# Mutations at the interface of a nanobody and a DNA-binding protein

The target is a DNA-binding protein, or possibly one domain of it: MSENAQFDFKKAWLALTPDERERFAVEAGTTAHYIQTHLTGKRKMPGKRVMDGLYKASRARKWVRTKPELVTFFYS

The starting binder is a nanobody (VHH): QVQLVETGGGLVQPGGSLRLSCTASGFTLGGGYNNWVRQAPGKGLEWLSSISDDDDDTLYADSVKGRFTISRDNAKNTLYLQMNSLQPDDTAVYFCAKSDEEDDDSATIYWGQGTQVTVSS

The two are predicted to dock like this:
């Protein structure tokens, strides 16, 4: 069933264990510290390189079906 | 000095079209994502579209896909949003935004002042 609600990256990220967050960050090509400190609170908007990495890691976990779903979280 | 300036907003009838422009000064739009975001009265921000260095790498929110087209003119350092089939729900302040991406993972967001688009009979 497709979700009509906007994807909540912060919620999904905070539900991960510390080890899972590290693995996510490695797959995304960044660090868990960067994600936690700057991205979950939306203090920074990911650039293309980081966004592509976040999408890859998010897709592997089936958090989103499309890249726009992920981008919408960071800009909304 | 780094600045983004949006122009091209205005009043348009339902079904009409507008083309927004966003000109950057003090930096080059060609790096990272160049974005359009809007804010309707009393609402939060809504991301609409992004374009990267590769013009084939464009993204659209479902709400505007097929109606809006993002483009960029690197020679003019200007980002565009062509908006067609406008409806009253498209009434908002439209902002361009640039994520400035560096090799060190740093992302700084630059925002324009916004331009008002009003769709009304």

Residues are numbered sequentially along each chain, not by an antibody scheme. All structures and outcomes come from a structure prediction model rather than measurement, and real binding may differ.

The site comprises the target's K44–G47 loop, the helical residues K48–V50 that follow it, Y34 on another helix, and a helical face from K67 to Y75. It combines basic side chains with nonpolar surface. In the starting binder, CDR3 lies along the loop and its neighbors, CDR1 and CDR2 both reach target K48, and N35, framework W47 and L59 meet the K67–Y75 face.

Design 1. E101D, in CDR3, raises predicted affinity over the starting design. The glutamate rests against target G47 and hydrogen-bonds to the backbone of K48, R49 and V50. The aspartate bonds to the backbone of G47, R49 and V50 and lies against both G47 and V50. The start of a helix exposes backbone NH groups, and the shorter acid may fit them more closely. This design becomes the incumbent, the best so far and the basis for further mutation.

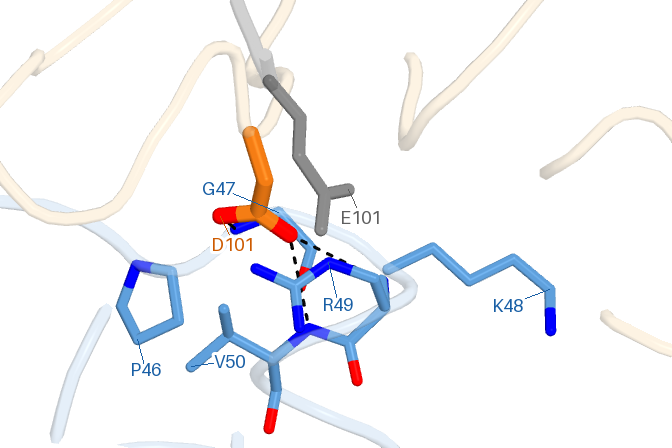
E101D beside target P46–V50, with the old side chain in gray, the new one in orange and target residues in blue. Here and below, any dashes link polar atoms that lie close in one sampled model; a bond that most other predictions lack is treated as absent in the text.

Design 2. N35V/S99I gives a large predicted loss. In the incumbent, N35 of CDR1 sits against target Y75, and S99 of CDR3 hydrogen-bonds to the same tyrosine. The variant cannot be placed reliably, so its contacts are unknown. Branched nonpolar side chains may suit this partly polar spot poorly, but the two effects cannot be separated.

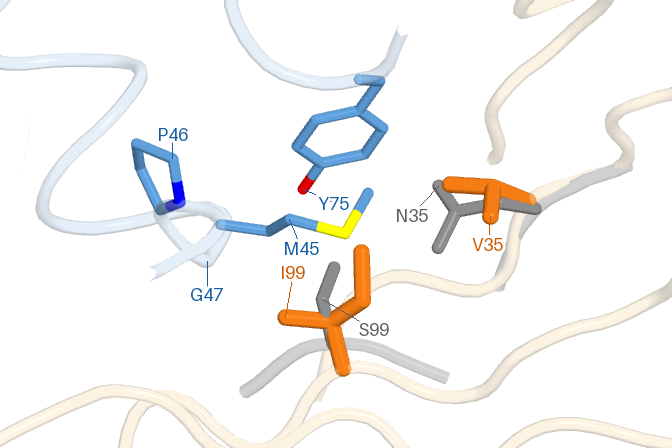
N35V/S99I laid onto the earlier pose, with target M45, P46, G47 and Y75.

Design 3. With D101V, predicted affinity falls sharply. Valine has no side-chain oxygen to take over the aspartate's hydrogen bonds to the target backbone at G47, R49 and V50, and no dependable binding mode emerges. This suggests that those bonds help anchor CDR3.

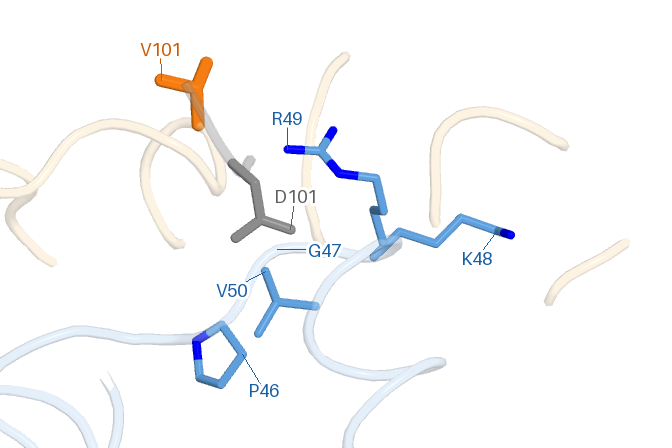
D101V with target residues P46 through V50.

Design 4. N35F/L59Q is predicted to destabilize the complex greatly. Binder N35 contacts target Y75, while L59 in CDR2 covers target K67 and P68. The variant's position is uncertain. Phenylalanine may crowd the tyrosine and glutamine may weaken a nonpolar contact, and either could account for the result.

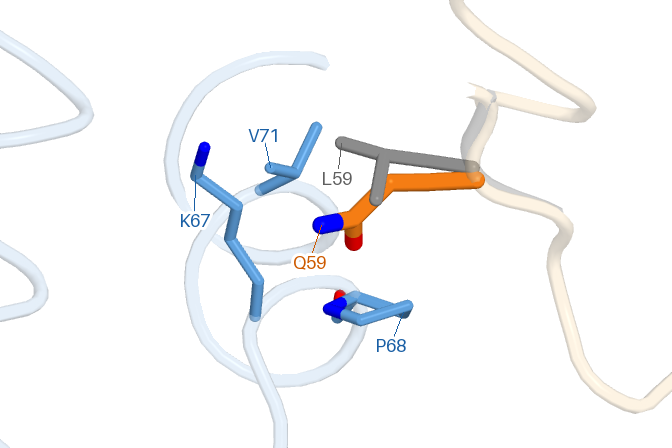
L59Q superimposed on the earlier pose, near target K67, P68 and V71.

Design 5. S106G leaves predicted affinity essentially unchanged. This CDR3 serine only grazes target Y34 and K44, and glycine still grazes K44. Elsewhere, binder N35 and V37 gain contacts with target Y75, and S99 bonds to the backbone of target P46. Binder Y33, W47 and W111 lose contacts with target Y75, S76 and M45, respectively. The changes appear to cancel, and the incumbent keeps S106.

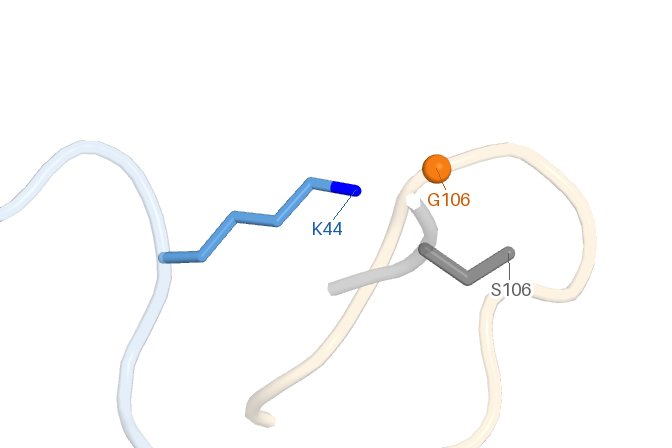
S106G next to target K44.

Design 6. S50R, in CDR2, brings a large predicted loss. The serine makes only slight contact with target Y75, and the model finds no convincing arrangement for the arginine variant. A long cationic side chain may lack room here, and the target's nearby lysines could repel it.

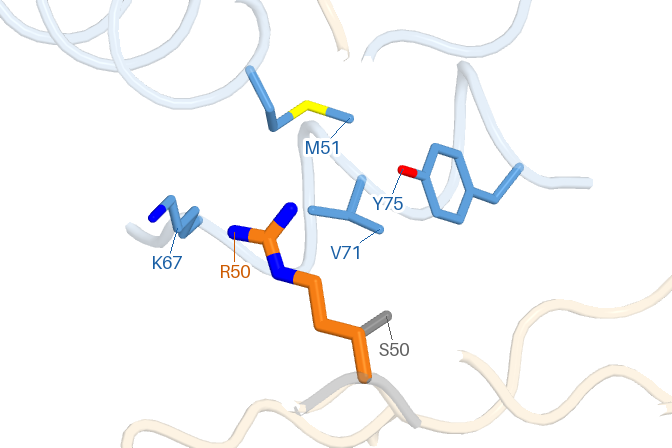
S50R laid onto the earlier pose, among target M51, K67, V71 and Y75.

Design 7. L59W makes predicted affinity fall steeply. Leucine fits against target K67 and P68, whereas the tryptophan variant has no well-defined placement. Both side chains are hydrophobic, so the size or shape of the indole is the likelier difficulty.

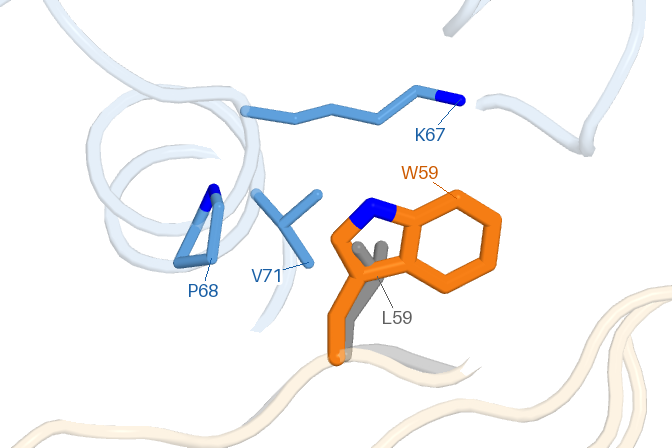
L59W overlaid on the earlier pose, with target K67, P68 and V71.

Design 8. D105G, in CDR3, brings a large predicted gain. The aspartate's backbone hydrogen bond to target K44 gives way to a bond between the glycine backbone and that of target G47. Binder D54 gains a salt bridge with target K48, and V37 meets target Y75. Binder N35 exchanges its packing against Y75 for a hydrogen bond, while Y33 loses contact with target M51 and Y75. Glycine may permit a loop conformation that reseats the binder. The incumbent is now E101D/D105G.

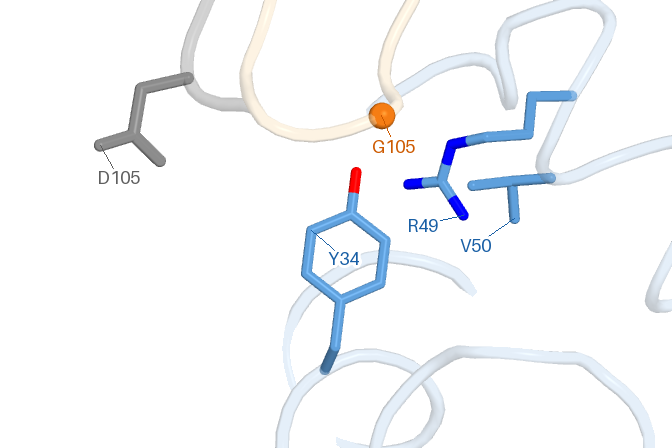
D105G with the old binder laid onto the new pose, near target Y34, R49 and V50.

Design 9. S99W/G105E is predicted to destabilize the complex severely. The replaced residues supply hydrogen bonds to target Y75 and the G47 backbone, and the variant's contacts cannot be assigned. Tryptophan may be too large beside Y75, or glutamate may prevent a turn that glycine allows.

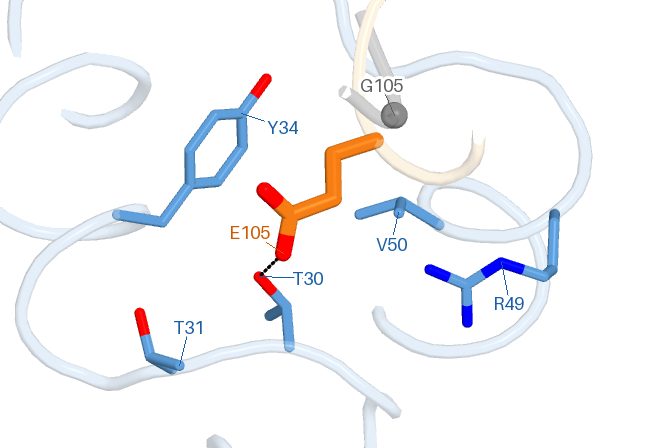
G105E with target T30, T31, Y34, R49 and V50.

Design 10. For D104W/G105L, the predicted loss is large. Binder D104 forms a salt bridge with target K44 and bonds through its backbone to target Y34, while G105 pairs with target G47. The variant lacks a trustworthy placement. It removes a complementary charge and adds bulk at the glycine, so neither change can be singled out.

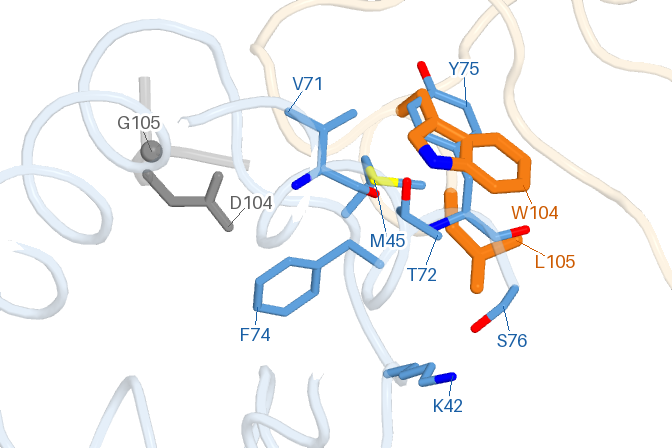
D104W/G105L laid onto the earlier pose, with target residues including K42, M45, V71 and Y75.

Design 11. S52N/S99Q is predicted to stabilize the complex. In CDR2, S52 lies against target K48, which N52 only brushes. In CDR3, Q99 keeps the serine's hydrogen bond to target Y75. Binder N35 regains packing against Y75, while D54 loses its salt bridge and D101 its packing with target K48. A closer fit around Y75 may outweigh these losses, although neither mutation is tested alone. Both join E101D/D105G in the incumbent.

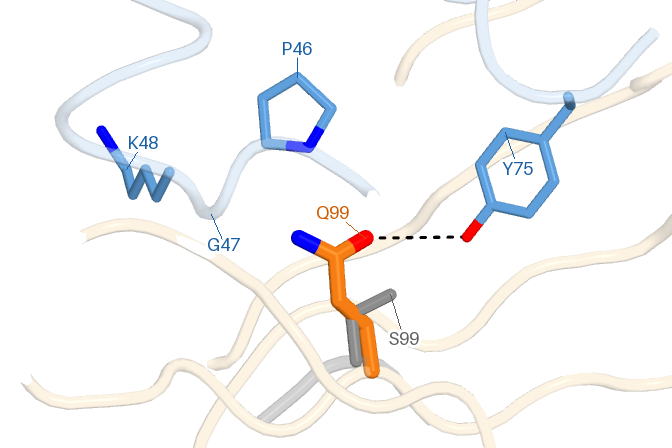
S99Q with target P46, G47, K48 and Y75.

Design 12. D57E, in CDR2, is predicted to be neutral. The aspartate scarcely reaches target K48, whereas the longer glutamate forms a salt bridge with target K67. Binder D55 also gains one with K48. The added contacts do not explain the unchanged outcome, though exposed ion pairs often contribute little. The incumbent retains D57.

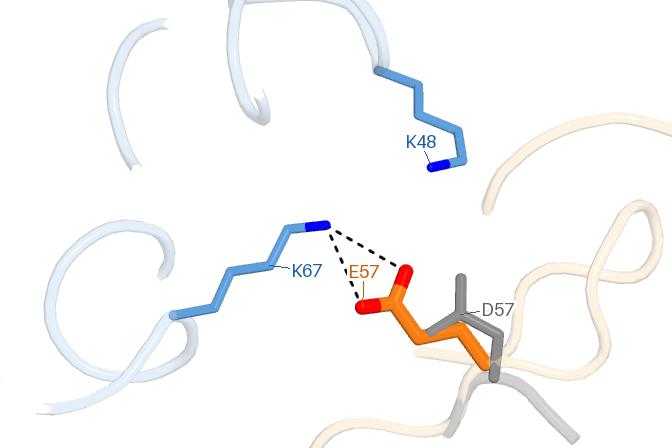
D57E with target K48 and K67.

Design 13. A107G causes a steep fall in predicted affinity. This CDR3 alanine nestles against target M45, and their backbones share a hydrogen bond. With glycine, the model settles on no reliable complex. Removing the methyl group may cost packing and loosen the backbone pairing.

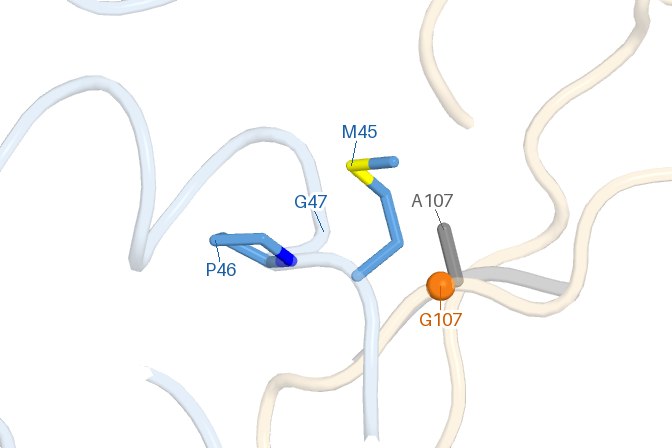
A107G beside target M45, P46 and G47.

Design 14. L59N/S106R produces a large predicted loss. Binder L59 covers target K67 and P68, and S106 now lies against target K44 with its backbone bonded to target Y34. The new contacts are undetermined. Asparagine offers less nonpolar surface than leucine, and arginine brings positive charge toward a lysine, so both are plausible causes.

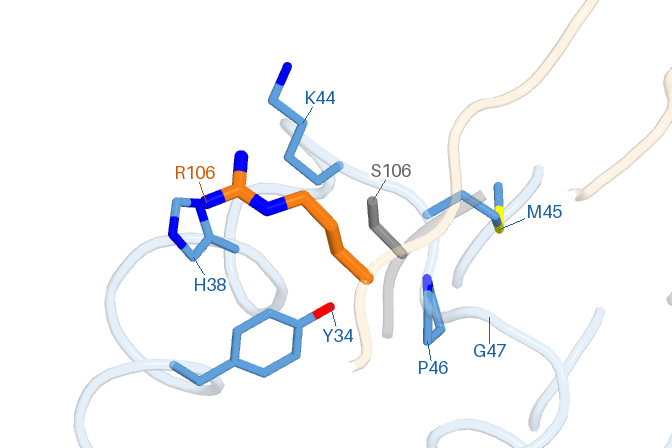
S106R with target Y34, H38 and K44–G47.

Design 15. With D101E/I109P, predicted affinity falls greatly. E101 keeps the aspartate's contact with target G47 and its bond to the K48 backbone, and adds packing against K48. P109 loses the isoleucine's steady contact with target M45. Packing also disappears between binder A107 and M45, and between binder N35 and target Y75. The contacts point toward proline disturbing CDR3, but design 1 suggests that glutamate may share the cost.

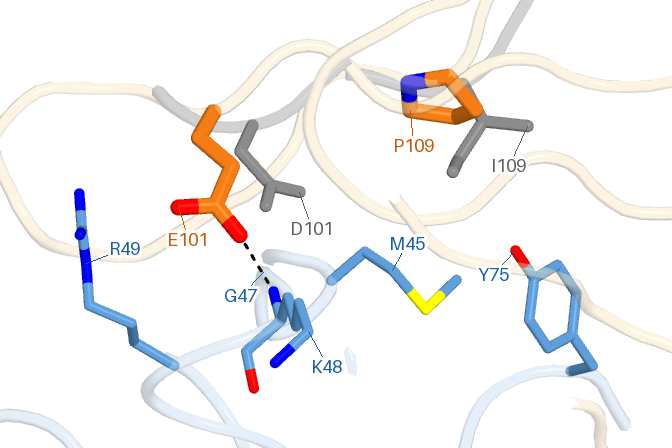
D101E/I109P with target M45, G47, K48, R49 and Y75.

Design 16. N35W is predicted to destabilize the complex. Asparagine both touches and hydrogen-bonds to target Y75. Tryptophan touches Y75 and reaches target M45 but gives up the bond, and the added nonpolar contact apparently does not compensate.

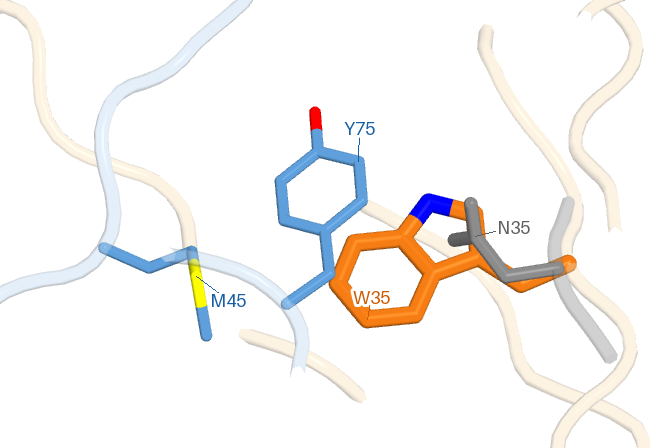
N35W with target M45 and Y75.

Design 17. N35E lowers predicted affinity. Glutamate preserves both the packing and the hydrogen bond with target Y75, but binder Q99 loses its own bond to that residue. The acid may compete with Q99, or its charge may be costly to bury.

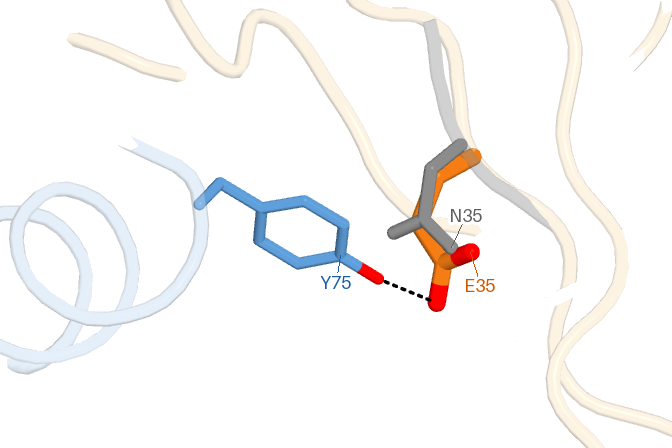
N35E beside target Y75.

Design 18. A107N leads to a large predicted loss. Alanine provides close packing and a backbone bond with target M45, and the asparagine variant cannot be positioned with confidence. Together with A107G, this suggests a space suited to a methyl group, where a larger polar side chain fits poorly.

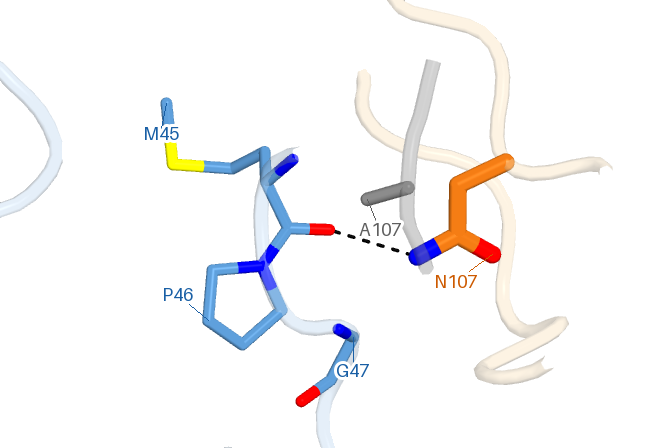
A107N with target M45, P46 and G47.

Design 19. L59W, now made in the current incumbent, is predicted to destabilize the complex. Leucine contacts target K67 and P68, while tryptophan keeps only K67. The penalty is milder than in design 7, but both results are consistent with leucine fitting the proline surface better.

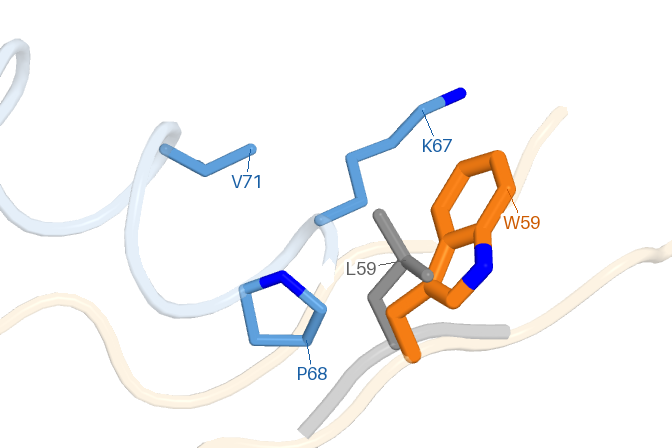
L59W near target K67, P68 and V71.

The best design overall is design 11, which carries S52N/S99Q/E101D/D105G. Its predicted affinity is far above that of the starting binder, and its interface is modelled with confidence.

Its sequence is: QVQLVETGGGLVQPGGSLRLSCTASGFTLGGGYNNWVRQAPGKGLEWLSSINDDDDDTLYADSVKGRFTISRDNAKNTLYLQMNSLQPDDTAVYFCAKQDDEDDGSATIYWGQGTQVTVSS

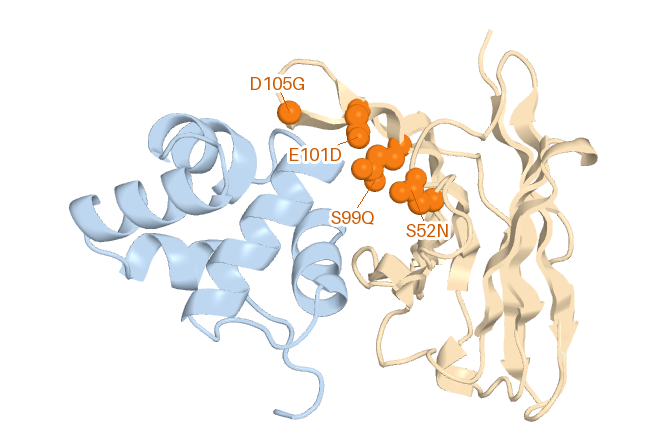
The whole final complex, with the target in pale blue, the binder in pale orange and side chains that differ from the start as orange spheres.

Against this target, the predictions favor a CDR3 that follows the K44–K48 backbone closely. They prefer a short acid at binder position 101, glycine at 105 and alanine at 107. Binder D104 pairs with target K44 and I109 covers target M45, although neither is mutated alone.

The other center of the interface is target Y75. Here the predictions favor neutral hydrogen-bonding side chains, binder N35 and Q99, surrounded by the nonpolar framework residues V37, W47 and W111, which remain untested. Nearby, leucine at binder position 59 suits target K67 and P68.

The predictions disfavor valine at binder position 101, glycine or asparagine at 107, tryptophan or glutamate at 35, tryptophan at 59 and arginine at 50. Paired mutations also cast doubt on large nonpolar residues at 99, 104 and 105, arginine at 106 and proline at 109. Extra salt bridges from CDR2 do not by themselves bring a predicted gain, so backbone fit and side-chain size appear to matter more than additional charge pairing at this basic site.